# Designing a minibinder against a Shewanella N-acetyltransferase domain protein

The target is an N-acetyltransferase domain-containing protein from Shewanella: MQVRCADIHDVAVIKTLEKLAVSDEFSDIELRHGISGDFFDEQQLNTLIKQRAIWLIFDNQIALGYLVFARFEFHLKNPLYKQLQQRYQHDEVALDWRSLHVCGPVWLDNRARGTGAFKQLYDAAETEANGQVIALIADHNERSIKAHCQHAKMRIVDFQTLAGRDFYLLLAD

The starting binder has 68 residues: GMTELDKILLEALVDFIDSILAAKTQASKKRRLERMKLVYSRILKKSKNPEVREEAKRLVEEAEKIVN

Predicted complex (target, then binder):
Amino acid sequence: MQVRCADIHDVAVIKTLEKLAVSDEFSDIELRHGISGDFFDEQQLNTLIKQRAIWLIFDNQIALGYLVFARFEFHLKNPLYKQLQQRYQHDEVALDWRSLHVCGPVWLDNRARGTGAFKQLYDAAETEANGQVIALIADHNERSIKAHCQHAKMRIVDFQTLAGRDFYLLLAD
Amino acid sequence: GMTELDKILLEALVDFIDSILAAKTQASKKRRLERMKLVYSRILKKSKNPEVREEAKRLVEEAEKIVN
């Protein structure tokens, strides 16, 4: 499988993958539909693409998944991430908010699962970034928790309930 | 037996102890302990393995002795 950064010609493919992720109960959909919002609008997608923050994975020219790997500031309109910043204003975790990246949302087609696809996406995105990475993962999404810990070398540093939903915060330094 | 998630959550509690020990102020130690207890409560809700639950309890009690 091949990984590459999305460009402006990929907007339609990204929107298709987002719709597939909504219908898949094993995705990180709660981060996109709950407090995080539904789908990225055109302006958000253009911003993410300009920032090289969307990565795609293909098998024989068929898109099988995507990863959003944006700077934390992109997410500040989301009350969940804004509350996280407020929660960590003190020194219990030394976060450099200006260089911090957020891993997610991410979705993989069933054909890509168990193939190392998440690791390929993460490694490509992380290679272009320096600094810390966080992920906010819904409590019930045990597969995503395990994948982030195993393949992105993240650790759980917090748990919290927001708007009636439970999330783990994961961190890679 | 012990699931992979059980291992990850127990490792998180161990990491919290190290973080509490490293904290430079008592206020920071207390905040880190409170976050540790939130993760502990999730272990109690999700795991039915008595060995996992007992080890998690032991780790929290250890952290409480450090802070108090």
């Amino acid at each position: 499988m091949q990984v590459r950064c999305a460009d402006i010609h990929d907007v339609a493919v990204i929107k298709t993958l987002e719709k597939l992720a909504v219908s898949d109960e094993f995705s990180d959909i709660e981060l996109r539909h709950g407090i995080s919002g539904d789908f990225f609008d055109e302006q958000q997608l253009n911003t993410l693409i300009k920032q090289r923050a969307i990565w795609l994975i293909f098998d024989n020219q068929i898109a099988l998944g995507y990863l959003v790997f944006a700077r934390f500031e992109f997410h500040l309109k989301n009350p969940l991430y804004k509350q996280l910043q407020q929660r960590y204003q003190h020194d219990e975790v030394a976060l450099d908010w200006r260089s911090l990246h957020v891993c997610g949302p991410v979705w993989l087609d069933n054909r890509a699962r168990g193939t190392g696809a998440f690791k390929q996406l993460y490694d490509a995105a992380e290679t272009e970034a320096n600094g810390q990475v966080i992920a906010l993962i819904a409590d019930h999404n045990e597969r995503s928790i395990k994948a982030h810990c195993q393949h992105a070398k993240m650790r759980i540093v917090d748990f919290q309930t927001l708007a009636g939903r439970d999330f783990y915060l994961l961190l890679a330094d | 037996g012990m699931t992979e998630l059980d291992k990850i959550l127990l490792e998180a509690l161990v990491d919290f102890i190290d973080s509490i020990l490293a904290a430079k102020t008592q206020a920071s130690k207390k905040r880190r302990l409170e976050r540790m207890k939130l993760v502990y409560s999730r272990i109690l809700k999700k795991s039915k393995n008595p060995e996992v639950r007992e080890e998690a309890k032991r780790l929290v009690e250890e952290a409480e002795k450090i802070v108090n």

The target site combines hydrophobic strand residues (Ile156, Val157, Phe159, Tyr168), a helical stretch from Glu142 to Gln150, and further acidic residues, including Asp91, Glu92, Asp139 and Asp158. The binder's first helix presents mostly nonpolar side chains, and its second mostly basic ones. Below, residues numbered above 68 belong to the target and the rest to the binder.

All structures and outcomes here come from computation, not experiment. Each candidate is made from, and compared with, the best design so far, called the parent.

1. If the binder takes on Leu10→Ala, Ala12→Phe and Arg42→Leu, its predicted engagement with the target is greatly impaired. No reliable bound arrangement emerges. Phenylalanine may crowd Ile156, and leucine cannot replace Arg42's salt bridge to Asp139. Leu10 has no stable target contact, but any of the three could contribute.

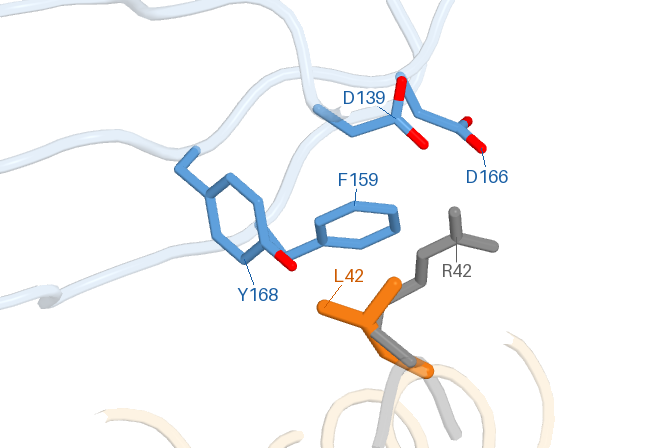
Arg42→Leu, with the old side chain gray, the new one orange, and target Asp139, Phe159, Asp166 and Tyr168 blue. Only one of the repeated predictions is pictured each time, with dashes for its possible hydrogen bonds; some don't hold up in repeat predictions, and the text doesn't count them.

2. In the Phe16→Asp variant, the modelled interaction is much weaker. Phenylalanine on the first helix rests against Val157, whereas aspartate finds no lasting partner. Losing nonpolar surface while adding negative charge near Asp158 is a plausible cause.

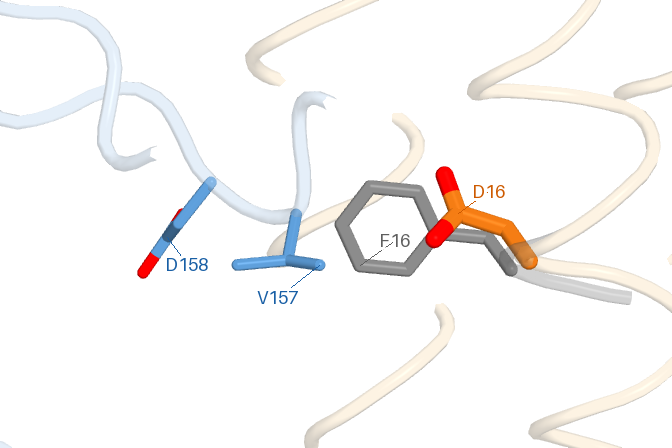
Phe16→Asp beside target Val157 and Asp158.

3. Ala12→Lys seems to hurt predicted binding badly. The parent's alanine sits against Ile156, and with lysine the binder cannot be placed with confidence. This spot on the first helix probably has little tolerance for a long, charged side chain.

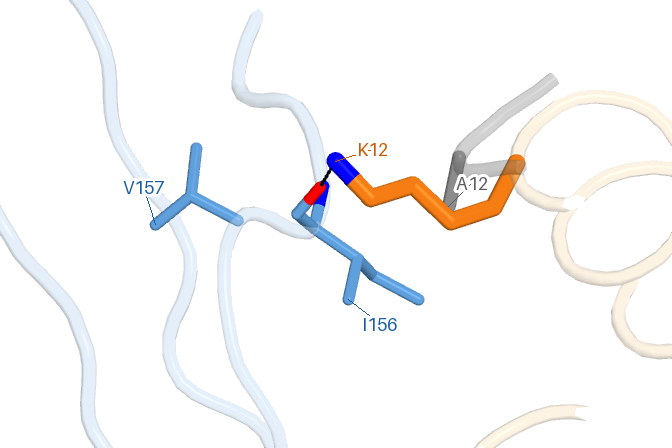
Ala12→Lys with target Ile156 and Val157.

4. Edited by Glu4→Asp, Arg35→Phe and Leu38→Ala, the binder is expected to bind less strongly. Asp4 only grazes Lys146 and Gln150, while Ala38 still meets Phe159. On the second helix, Phe35 gives up arginine's salt bridge to Asp158 and its contact with Tyr88, a likely cost, though not an isolated one.

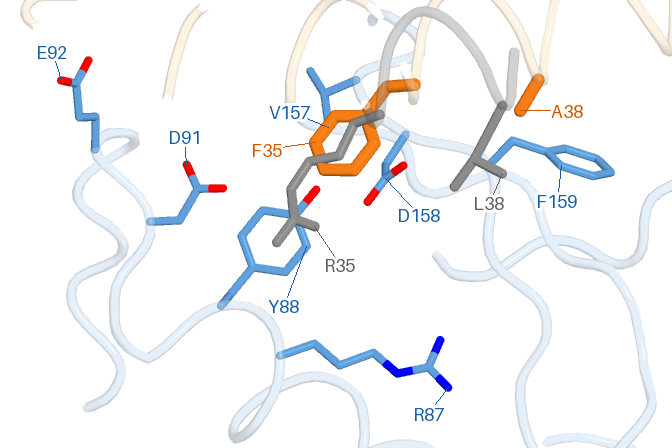
Arg35→Phe and Leu38→Ala among target residues including Tyr88, Asp158 and Phe159.

5. The binder is changed by Arg31→Lys, and predicted binding improves. Arginine on the second helix forms a salt bridge with Asp91, which lysine hardly reaches, so the contacts do not explain the gain. This candidate becomes the parent.

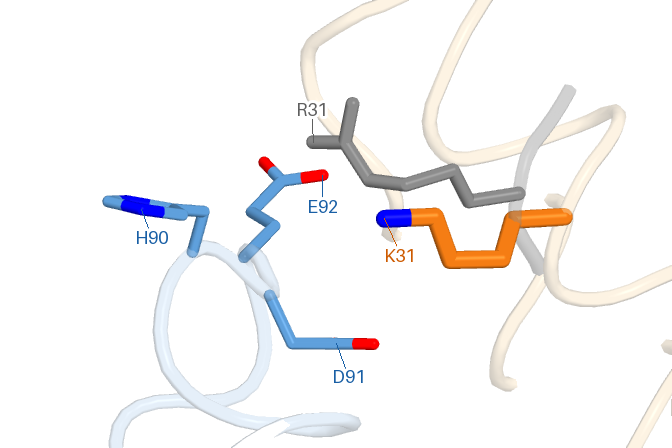
Arg31→Lys near target His90, Asp91 and Glu92.

6. With Arg35→Gln, engagement is predicted to suffer. In this parent, Arg35 pairs with both Asp91 and Asp158 and leans on Tyr88. Glutamine keeps only Asp158, through packing and a hydrogen bond. The lost attractions apparently outweigh any relief from removing a positive charge near the target's Arg87.

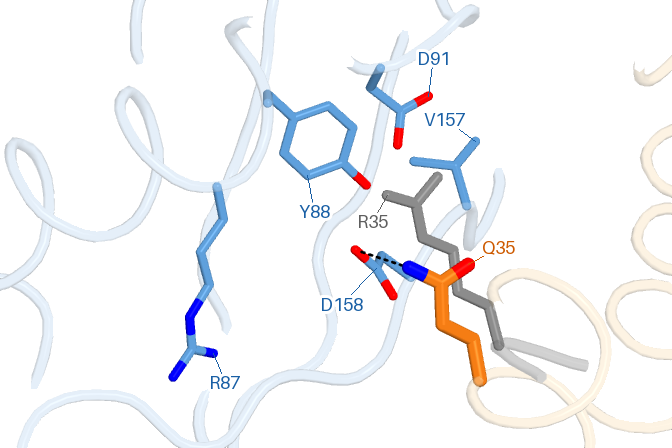
Arg35→Gln with target Arg87, Tyr88, Asp91 and Asp158.

7. In the variant carrying Ser28→Ile, Arg35→Gln and Leu38→Met, the computed interaction is roughly preserved. Ile28 trades a hydrogen bond to Glu92 for packing against Asp91 and Glu92, Met38 stays on Phe159, and Thr25 and Lys31 gain hydrogen bonds to the target. One or both added substitutions appear to offset the cost of Gln35, but the parent stays.

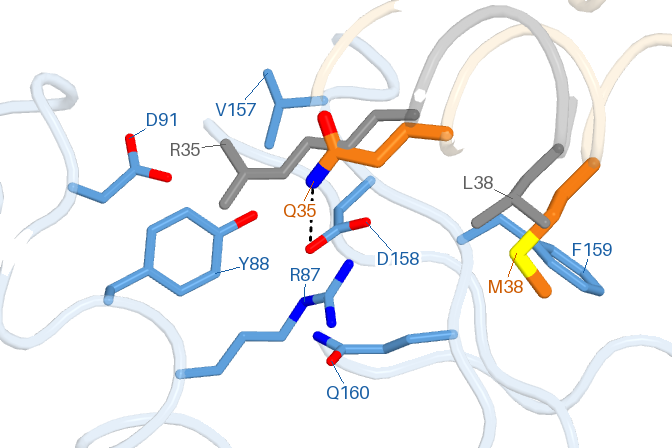
Arg35→Gln and Leu38→Met facing target residues including Asp91, Asp158 and Phe159.

8. Together, Glu4→Asp, Leu5→Met and Arg42→Lys seem to help modelled binding. Asp4 keeps a hydrogen bond to Gln150. Met5 extends along the target helix, adding Ile145 and Lys146 to leucine's contact with Glu142, and Lys42 pairs with Asp166 as well as Asp139. Broader packing and better charge pairing may both contribute, and all three substitutions pass into the new parent.

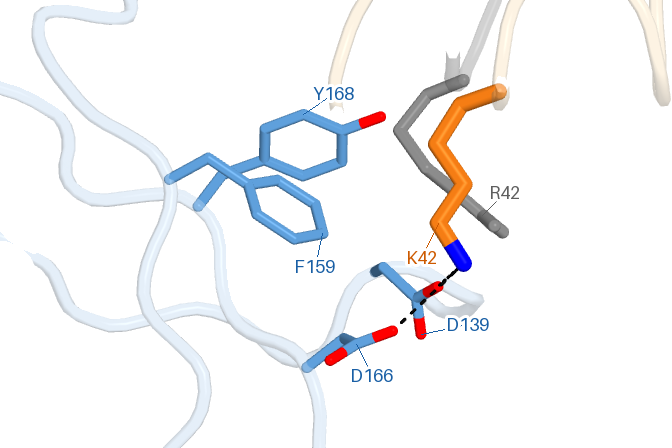
Arg42→Lys with target Asp139, Phe159, Asp166 and Tyr168.

9. If the binder is edited by Leu9→Ile, it is expected to bind less strongly. Both side chains lie against Tyr168, so the contacts offer no explanation. Isoleucine branches closer to the backbone, which may suit the first helix less well.

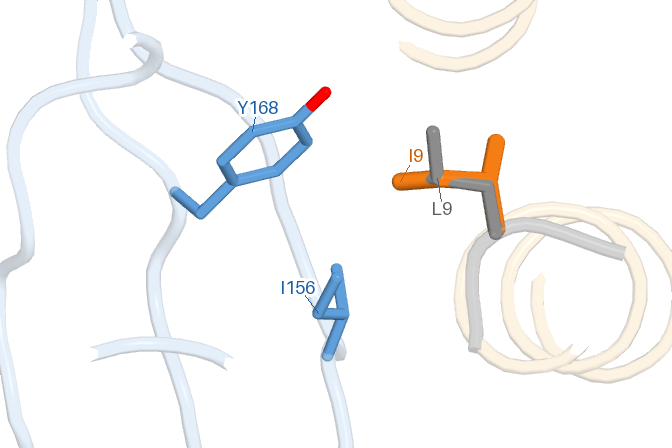
Leu9→Ile beside target Ile156 and Tyr168.

10. The binder is changed by Arg32→Lys, Arg35→Gln and Lys45→Glu, and what follows is weaker predicted binding. Position 32 switches its salt bridge from Asp91 to Glu92, Gln35 loses the one to Asp158, and position 45 has no persistent contact either way. The second helix also becomes less positive, which may matter against this acidic surface.

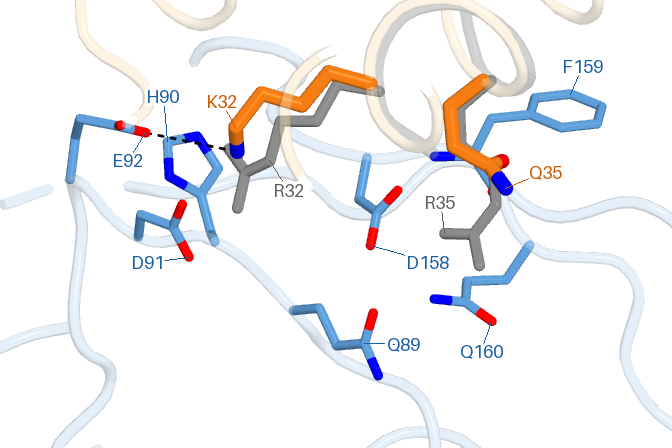
Arg35→Gln and Arg32→Lys near target residues including Asp91, Glu92 and Asp158.

11. If the binder takes on Asp15→Ala, its computed engagement is enhanced. Aspartate merely brushes Arg155 and Ile156, whereas alanine settles against Val157. A small, nonpolar, helix-favoring residue probably suits this stretch of target strand better than a carboxylate. Ala15 is carried forward.

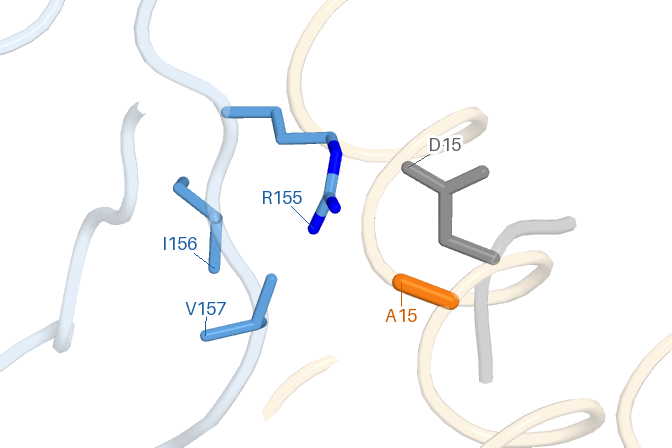
Asp15→Ala with target Arg155, Ile156 and Val157.

12. In the Asp4→Ser variant, the predicted interaction is about the same. Serine loses the hydrogen bond to Gln150 and only skims that residue and Lys146, suggesting that this bond near the binder's N-terminus adds little. The parent keeps Asp4.

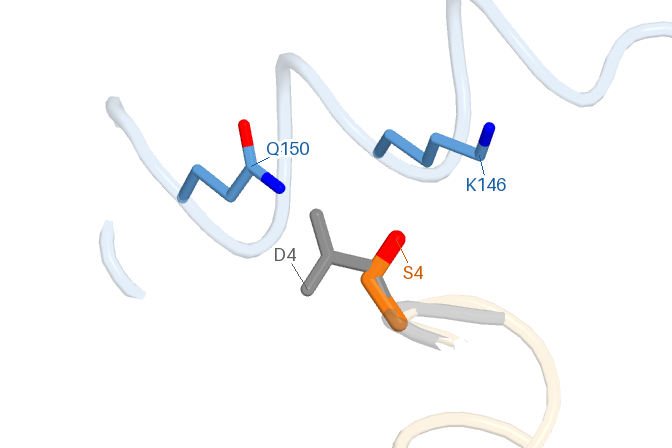
Asp4→Ser near target Lys146 and Gln150.

13. Phe16→Met seems not to matter for modelled binding, and is not adopted. Either side chain rests on Asp158. Given the earlier result with aspartate, position 16 appears to need nonpolar bulk more than an aromatic ring.

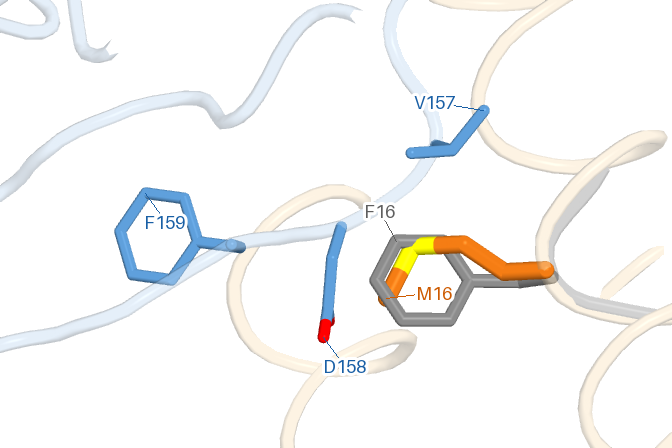
Phe16→Met alongside target Val157, Asp158 and Phe159.

14. Edited by Arg32→Lys, the binder is expected to bind about as strongly. Arginine holds Asp91 through a salt bridge and a hydrogen bond to its backbone, while lysine makes only glancing contact. Those bonds look dispensable, perhaps because Arg35 also pairs with Asp91. The parent is unchanged.

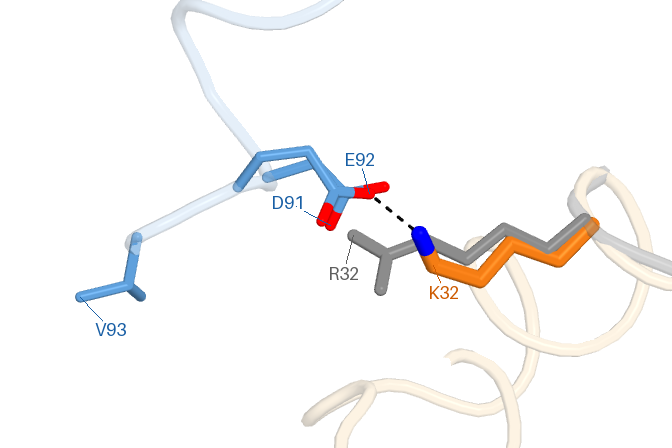
Arg32→Lys beside target Asp91, Glu92 and Val93.

15. The binder is changed by Arg32→Leu, Arg35→His and Lys42→Arg, with no net effect predicted. Leu32 lies against Glu92, His35 hydrogen-bonds to Asp158 and the Phe159 backbone, and Arg42 keeps lysine's partners. New contacts from Ser28 and Lys31 may help make up for the salt bridges lost at positions 32 and 35. The parent stands.

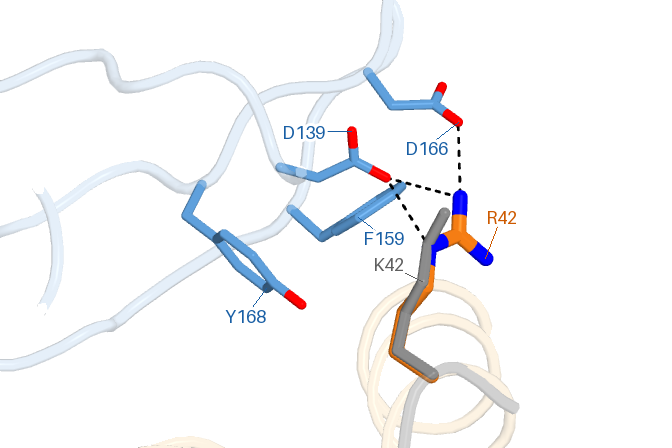
Lys42→Arg with target Asp139, Phe159, Asp166 and Tyr168.

16. With Met5→Tyr, Leu9→Asp and Lys42→Gly, computed engagement falls sharply. Tyr5 meets His140 instead of Ile145 and Lys146, and Ile8 shifts off Lys146 and Cys149. Asp9 replaces nonpolar packing on Tyr168 with a hydrogen bond, while Gly42 abandons Asp139, Asp166 and Phe159. Both helices are disturbed, so no single substitution can be blamed.

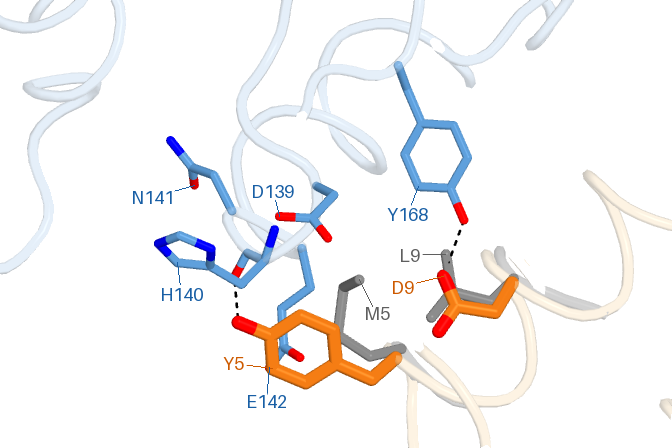
Met5→Tyr and Leu9→Asp, with the old binder overlaid on the new pose, near target His140, Glu142 and Tyr168.

17. In the variant with Arg32→His, Val39→Met and Lys42→Arg, the modelled interaction is greatly weakened. His32 exchanges the bonds to Asp91 for contact with Glu92, and Arg42 retains both salt bridges. Met39 still touches Phe159 and Tyr168, but Leu38 leaves Phe159. Since candidate 15 tolerates similar changes at positions 32 and 42, crowding by methionine is the main suspect, though it is not tested alone.

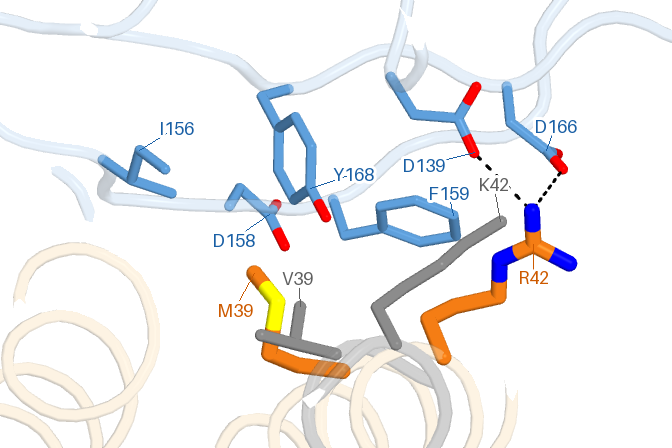
Lys42→Arg and Val39→Met among target residues including Asp139, Phe159, Asp166 and Tyr168.

18. Met5→Gln seems to make little difference to predicted binding. Glutamine keeps Glu142 but lets go of Ile145 and Lys146, while Asp4 gains a salt bridge to Lys146 that may compensate. The parent keeps Met5.

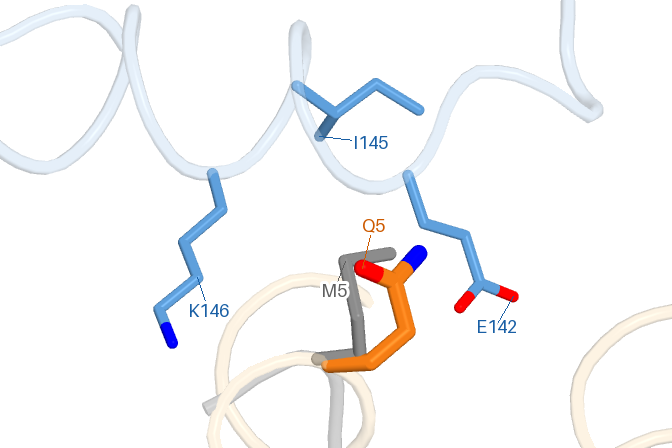
Met5→Gln with target Glu142, Ile145 and Lys146.

The best design is candidate 11, which carries Glu4→Asp, Leu5→Met, Asp15→Ala, Arg31→Lys and Arg42→Lys. Its interface is modelled with confidence, and it is predicted to bind far better than the starting design.

Its sequence is: GMTDMDKILLEALVAFIDSILAAKTQASKKKRLERMKLVYSKILKKSKNPEVREEAKRLVEEAEKIVN

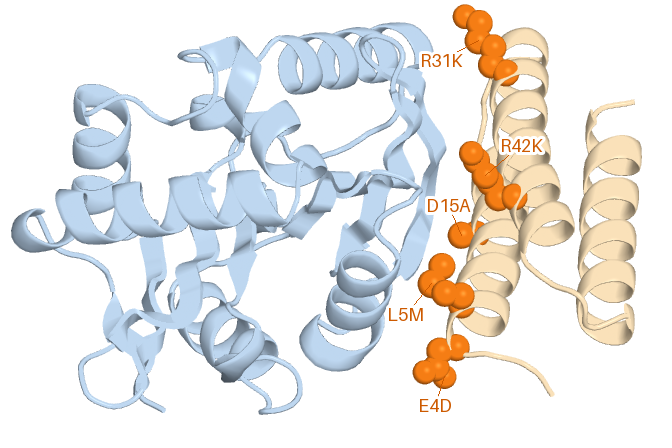
The final complex, with the target pale blue, the binder pale orange, and side chains that differ from the start as orange spheres.

Against this target, the predictions favor a closely fitted nonpolar face on the first helix: Ile8 and a small Ala12 against Ile156, Leu9 against Tyr168, Ala15 against Val157, and phenylalanine or methionine at position 16. Positions 4 and 5 are more forgiving and accept polar residues.

On the second helix, they favor Leu38 and a compact Val39 over Phe159, flanked by positive charge: lysine or arginine at 42 for Asp139 and Asp166, and arginine at 35 for Asp91 and Asp158. Lys46 pairs with Glu142, although its importance is untested. Lysine is preferred to arginine at 31, while either serves at 32.

The clearest things to avoid are lysine at 12, aspartate at 15 or 16, isoleucine at 9, and glutamine at 35 without compensating changes. Less certainly, because they appear only in combinations, the predictions also disfavor aspartate at 9, phenylalanine at 12, methionine at 39 and an uncharged residue at 42.